Researcher: This site on a DUF952 domain-containing protein from Leptolyngbyaceae sets exposed aromatic rings beside acidic and small polar side chains. How does a minibinder cover the greasy part while satisfying the polar groups around it?

The target is MDVILHITSRSHWQHAQQASAYCADSLDSEGFIHCSTPNQVVWVANTFYQGQSGLVLLCIAPSQVQPELRYDEIETGERFPHIYGPLNLDAVIQVLEFEPDTAGRFVLPGAIAFSRVQTFKLISSRS

The starting binder is QSAAEEETMRRAFAMGYGLGELSVEQAEKVLARFEKMAEGNPELQRKVEERKRKVEERKRREAQ

Computed backbone of the complex, before any changes:
Amino acid sequence: MDVILHITSRSHWQHAQQASAYCADSLDSEGFIHCSTPNQVVWVANTFYQGQSGLVLLCIAPSQVQPELRYDEIETGERFPHIYGPLNLDAVIQVLEFEPDTAGRFVLPGAIAFSRVQTFKLISSRS
Amino acid sequence: QSAAEEETMRRAFAMGYGLGELSVEQAEKVLARFEKMAEGNPELQRKVEERKRKVEERKRREAQ
């Protein structure tokens, strides 16, 4: 299963749970919610969110997203997932605490790294 | 190194990432990095300046 990821504050996510949908601020200003693949999210976090605490990582099942989901190509040729509407909460299959280390840097949470390691079963023999 | 930083910021700018989700302070830090990336590129400098104006306007509203 290919998950897509969204960085937001714990308080914003808590409000969305009461509202029955998650609306990122970019939805109003840009028309879509910015998401990342697991290969993109750490770079996004370290580029834009360095040192920020109180963040969570929304793990989203693409097949469960009700609004239009596009993988939009940017000028570098790279594709990023964008959700063009309010995110239905049942598409969020896991919510992870996403805290920087003491140097303000983020790493991919183990829960997501273990899911990807299941595709590369030989990696577990290195411990 | 500055070449790696320039490439990082070109990728960040191409993403169109909404600076509105960041605090004003964080958005200003990102804008300063975009300004360095855009040196020598007048078209890119104009685009960065437009984003800078939006952040400055938000900053004034939040100070009221």

Modeller: Every structure and binding outcome here is computed, and none is measured. At the start, the binder's first helix lies against the target's W43 and F48, a loop runs past the target's H34, S26 and E30, and the second helix reaches the target's T47, F48 and Q50.

Researcher: What does M15L do in the binder's first helix?

Modeller: Predicted binding is about the same. Methionine contacts the target's W43, V44, F48 and F80, while leucine keeps F48 and F80 and trades the others for I74. Either hydrophobic side chain seems to serve, and M15 stays.

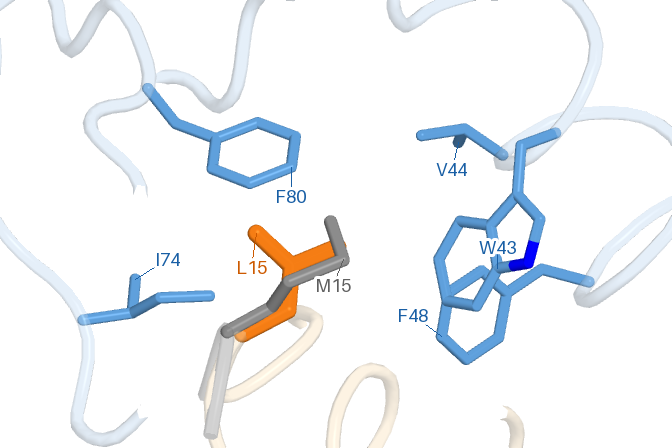
M15L near target W43, V44, F48, I74 and F80, with the old side chain gray, the new one orange and target residues blue. Each close-up shows one of several predicted models, with close polar atoms joined by dashes; only those that persist from model to model count as bonds in the text.

Researcher: And K36R, in the second helix?

Modeller: It is predicted to bind better and becomes the working design. Neither side chain holds a steady target contact. Elsewhere, binder Q26 gains a hydrogen bond to target Q52 and binder F34 meets target T47, so any benefit is probably indirect.

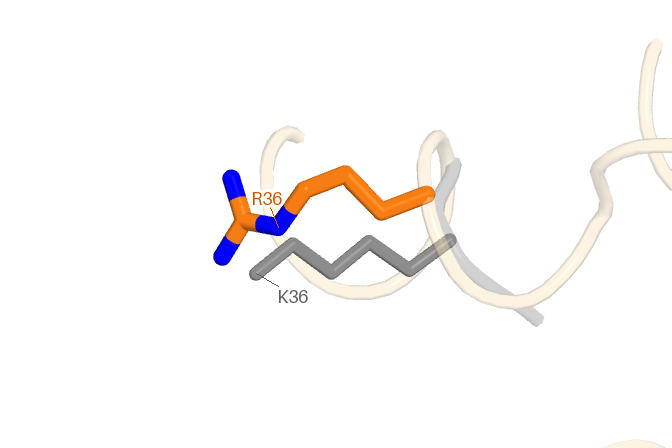
K36R, with the old binder laid onto the new pose and no target residue close enough to draw.

Researcher: What about A12Y+M15R+V30I?

Modeller: This candidate is predicted to bind far worse. All three original residues touch the target's F48, and their replacements yield no reliable binding arrangement. Crowding or burying a charge could be responsible, but the substitutions cannot be judged separately.

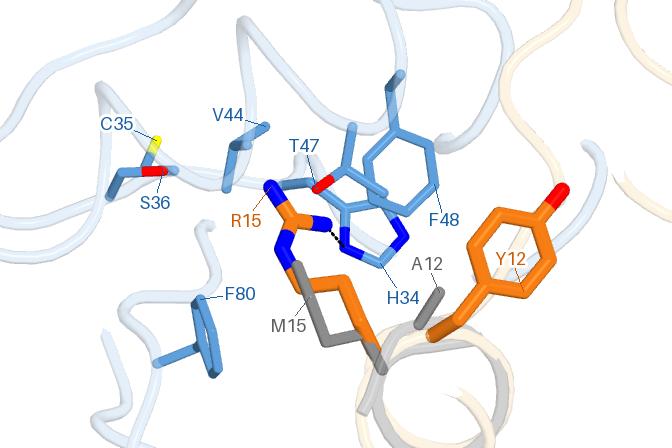
M15R and A12Y, with target residues including H34, V44, T47, F48 and F80.

Researcher: How does G16Y+Y17A+Q26W fare?

Modeller: Far worse binding is predicted. In the loop, alanine gives up Y17's contacts with the target's H34, V44, F48 and Y49, although the new Y16 reaches H34 and F48. Tryptophan lies along target Q50, G51 and Q52 without glutamine's hydrogen bond. The added rings apparently fail to compensate.

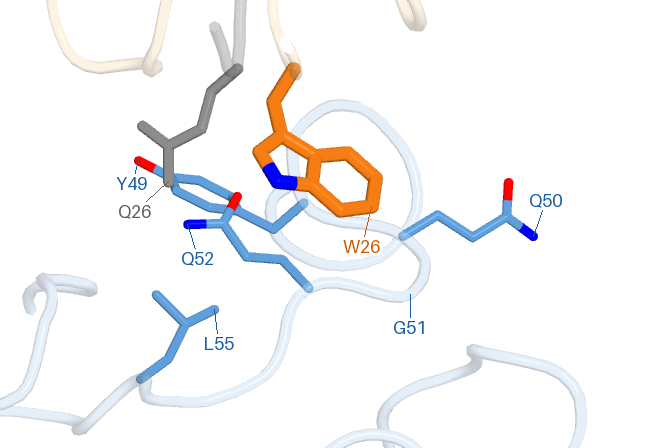
Q26W beside target Y49, Q50, G51 and Q52.

Researcher: What happens with L22M, in the loop?

Modeller: It is predicted to bind worse. Leucine touches both F48 and Y49 on the target, and methionine only F48. The branched side chain may fit against these rings more snugly.

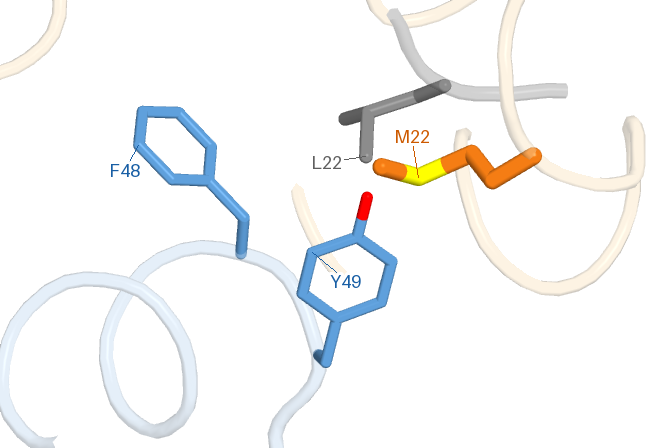
L22M with target F48 and Y49.

Researcher: And R11H, in the first helix?

Modeller: The prediction is much worse binding. Arginine rests against the target's W43 and forms a salt bridge with its E78. Histidine still touches W43 but offers E78 only a hydrogen bond, and binder T8 loses W43. Shorter and usually neutral, histidine probably lacks the reach and charge this spot favors.

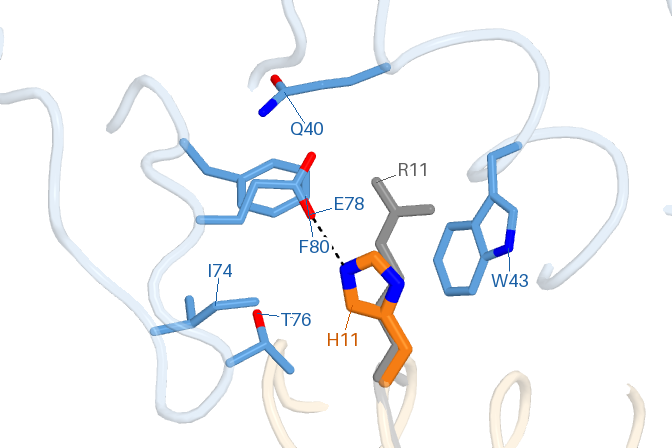
R11H among target residues including W43, T76 and E78.

Researcher: What does Y17F do?

Modeller: Predicted binding hardly changes, so Y17 stays. Of tyrosine's contacts with target H34, V44, F48 and Y49, phenylalanine keeps only F48. The hydroxyl seems dispensable, though the contacts do not explain why the loss costs so little.

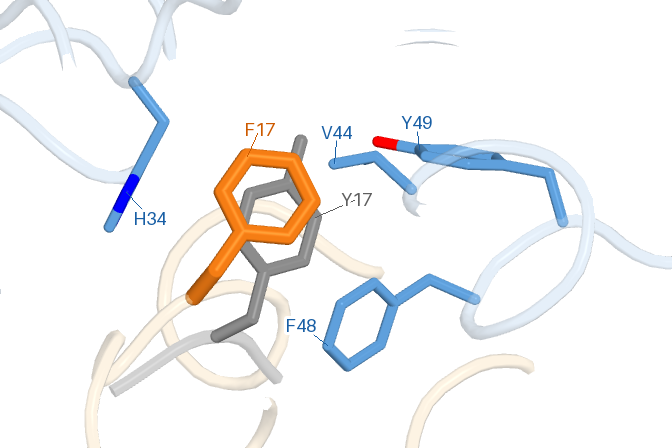
Y17F with target H34, V44, F48 and Y49.

Researcher: How about G20S, in the same loop?

Modeller: This is predicted to bind better and joins K36R in the working design. Glycine makes a backbone hydrogen bond with target S26, whereas serine hydrogen-bonds to target S29 and E30. A small hydroxyl-bearing side chain plausibly suits this polar edge.

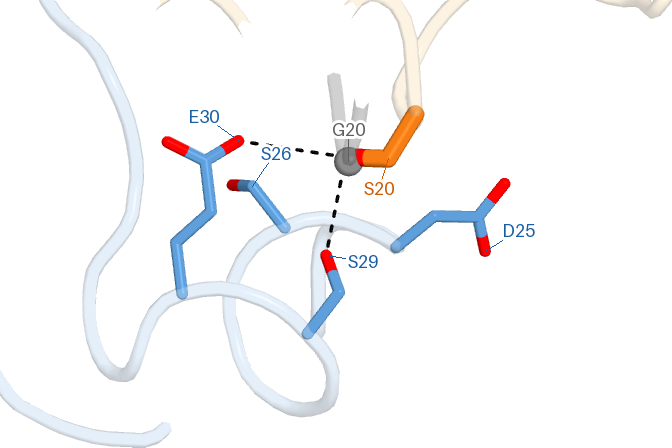
G20S beside target D25, S26, S29 and E30.

Researcher: What comes of R11L+Y17M+V30Y?

Modeller: It is predicted to bind far worse, with no dependable placement on the target. It removes the salt bridge to target E78, takes away the ring beside target H34 and F48, and enlarges a valine that touches F48. Any of these might contribute.

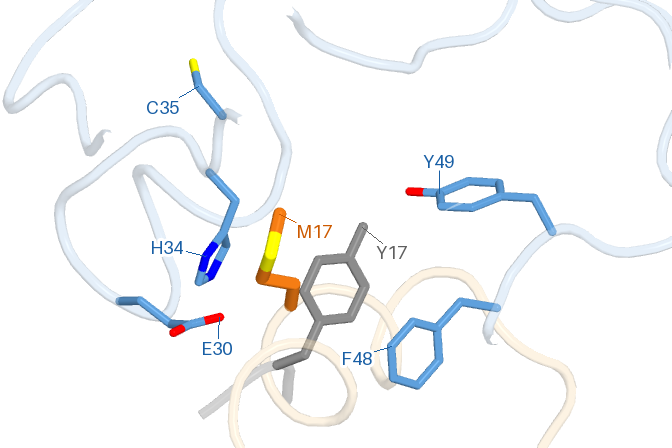
Y17M with target residues including H34, F48 and Y49.

Researcher: And M15L+G16L+Y17F?

Modeller: Binding is predicted to be far worse. L15 and F17 still contact the target's aromatic patch, though Y17's hydrogen bond to target Y49 is gone. L16, like glycine, only grazes target E30 and H34. Since M15L and Y17F are each neutral in earlier candidates, suspicion falls on G16L, but the combination could also be responsible.

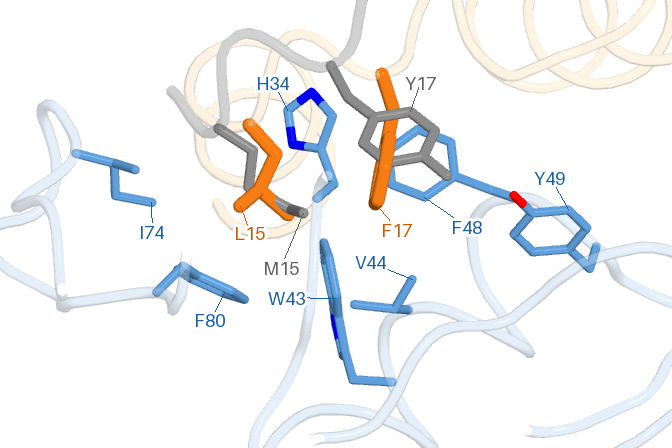
M15L and Y17F with target residues including H34, W43, F48 and F80.

Researcher: What about R33Y, in the second helix?

Modeller: Much worse binding is predicted. Arginine hydrogen-bonds to the backbone of target T47, and with tyrosine the binder has no trustworthy position. A long, flexible donor probably reaches that backbone in a way a stiff ring cannot.

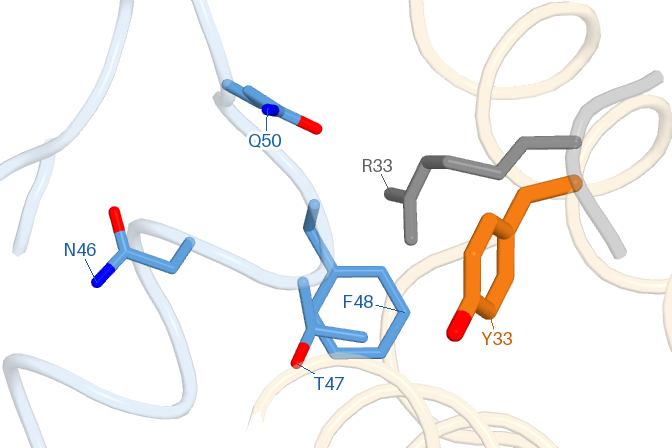
R33Y laid onto the earlier design's pose, near target N46, T47, F48 and Q50.

Researcher: How does R11M+S20R+E21S do?

Modeller: It is predicted to bind far worse. Methionine touches target W43, I74, T76 and E78 but cannot form the salt bridge. R20 keeps the hydrogen bond to target S29 and loses E30, while S21 gives up the one to target S26. Binder Y17 also loses its bond to target Y49. These polar losses may add up.

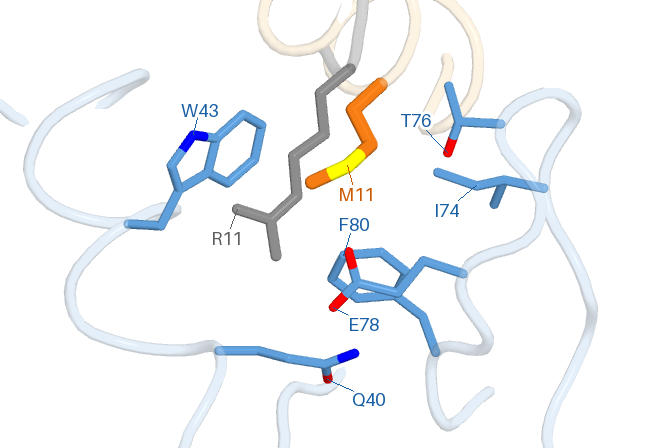
R11M among target residues including W43, I74, T76 and E78.

Researcher: And S20P?

Modeller: The candidate is predicted to bind worse. Serine's hydrogen bonds to target S29 and E30 give way to glancing contacts. Proline has neither a hydroxyl nor a backbone NH to donate, which may explain the loss.

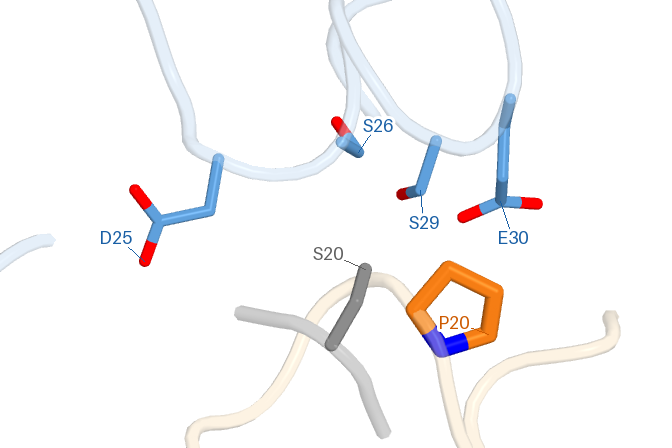
S20P beside target D25, S26, S29 and E30.

Researcher: What does E49A do in the binder's third helix?

Modeller: Predicted binding is essentially unchanged, and E49 stays. Neither residue has a lasting contact with the target, so this charge seems unimportant to the interface.

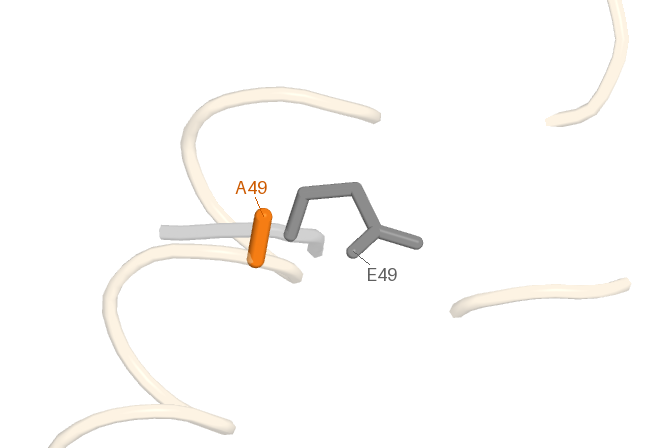
E49A, with no target residue close enough to draw.

Researcher: What about G16Y by itself?

Modeller: It is predicted to bind worse. Glycine brushes target E30 and H34, and tyrosine finds no steady partner. The contacts say little, but the loop may need glycine's backbone freedom, which would also fit the combinations that replace it.

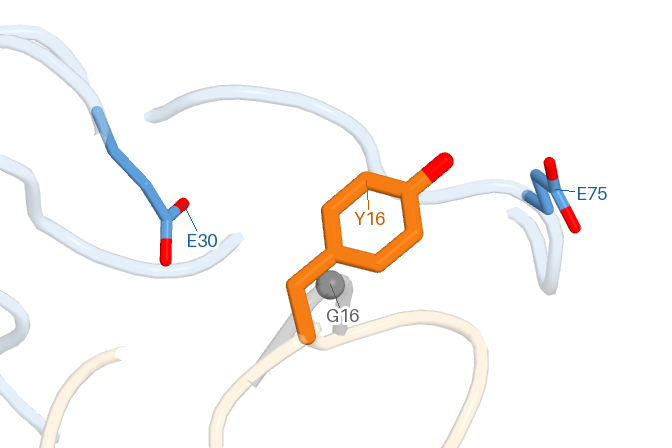
G16Y with target E30 and E75.

Researcher: And A12W, in the first helix?

Modeller: Far worse binding is predicted. Tryptophan touches target F48 just as alanine does. Binder F34 also gains F48, while binder E21 no longer rests against target S26. I infer that the bulky ring disturbs the fit where a methyl group is enough.

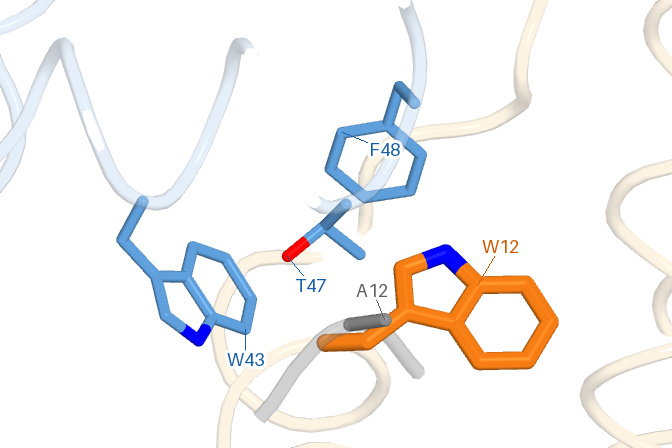
A12W with target W43, T47 and F48.

Researcher: How does E5D+M9L+Y17F fare?

Modeller: It is predicted to bind better, and all three substitutions enter the working design. First-helix positions 5 and 9 have no steady target contact before or after. F17 keeps target H34 and F48 and lies against Y49 instead of hydrogen-bonding to it. Binder M15 gains target V44, binder F34 gains target F48, and the backbone of binder G18 bonds to target E30. The fit may be closer overall, but no substitution earns individual credit, and Y17F alone is neutral in an earlier candidate.

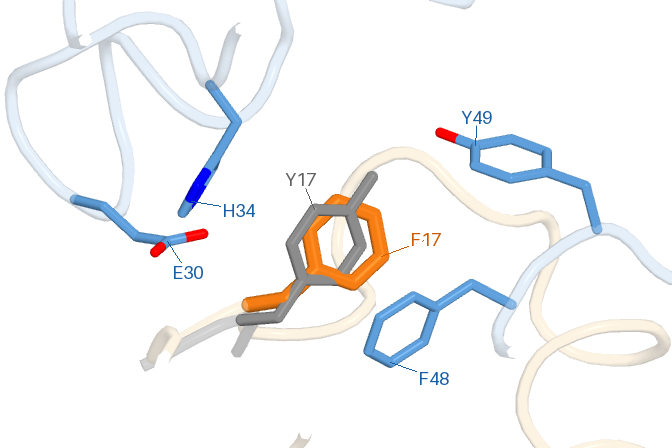
Y17F with target E30, H34, F48 and Y49.

Researcher: What about R11Q+S20G+Q26R?

Modeller: This one is predicted to bind far worse. Glutamine hydrogen-bonds to target T76 and E78 in place of the salt bridge. Glycine loses target S29, and binder E21 loses its bond to target S26. R26 adds hydrogen bonds to the target's Q52 and Q50 backbone, apparently without making up the difference.

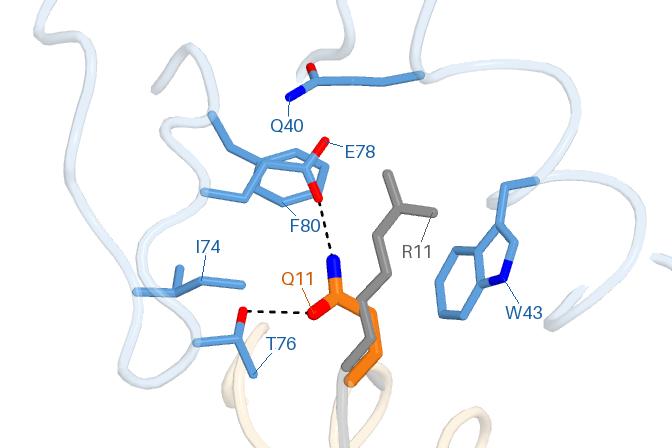
R11Q among target residues including W43, T76 and E78.

Researcher: And E21Y, in the loop?

Modeller: Binding is predicted to be much worse. Glutamate hydrogen-bonds to target S26, whereas tyrosine lies against target D25, S26 and E30 and bonds to E30. Binder G18 and S20 lose their hydrogen bonds to target E30 and S29, suggesting that the ring disrupts its neighbors.

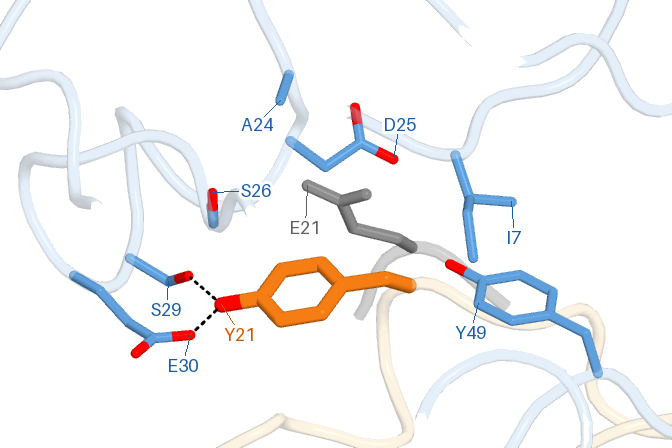
E21Y with target residues including D25, S26, S29 and E30.

Researcher: Which design is best overall?

Modeller: The one carrying E5D+M9L+Y17F+G20S+K36R. It is predicted to bind far better than the start, with a confidently modelled interface.

Its sequence is QSAADEETLRRAFAMGFGLSELSVEQAEKVLARFERMAEGNPELQRKVEERKRKVEERKRREAQ

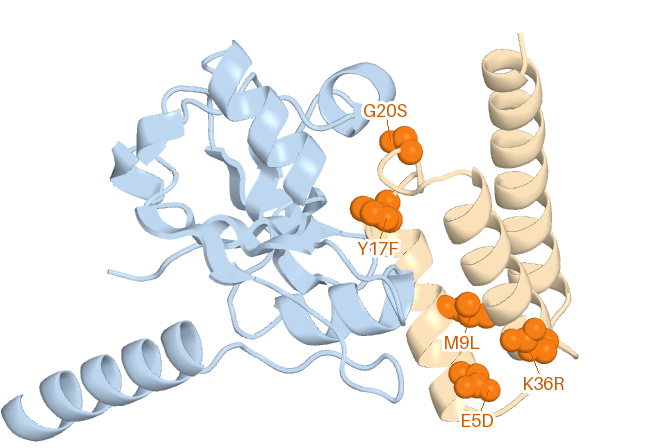
The final complex, with the target pale blue, the binder pale orange and side chains that differ from the start as orange spheres.

Researcher: So what does this target want from a binder?

Modeller: The predictions favor a close hydrophobic fit around the target's F48, supplied by binder A12, M15, F17, L19, V30 and F34, with L22 against target Y49. They favor a small residue at binder position 12, methionine or leucine at 15, an aromatic ring at 17 and leucine at 22.

Around that patch, they favor binder R11 against target W43 and paired with E78, and binder R33 reaching the target's T47 backbone and Q50. In the loop, they favor glycine at 16, G18's backbone bonded to target E30, and S20 and E21 bonded to target S29 and S26. They disfavor losing the charge at binder position 11, proline at 20, and large rings at 12, 16, 21 or 33.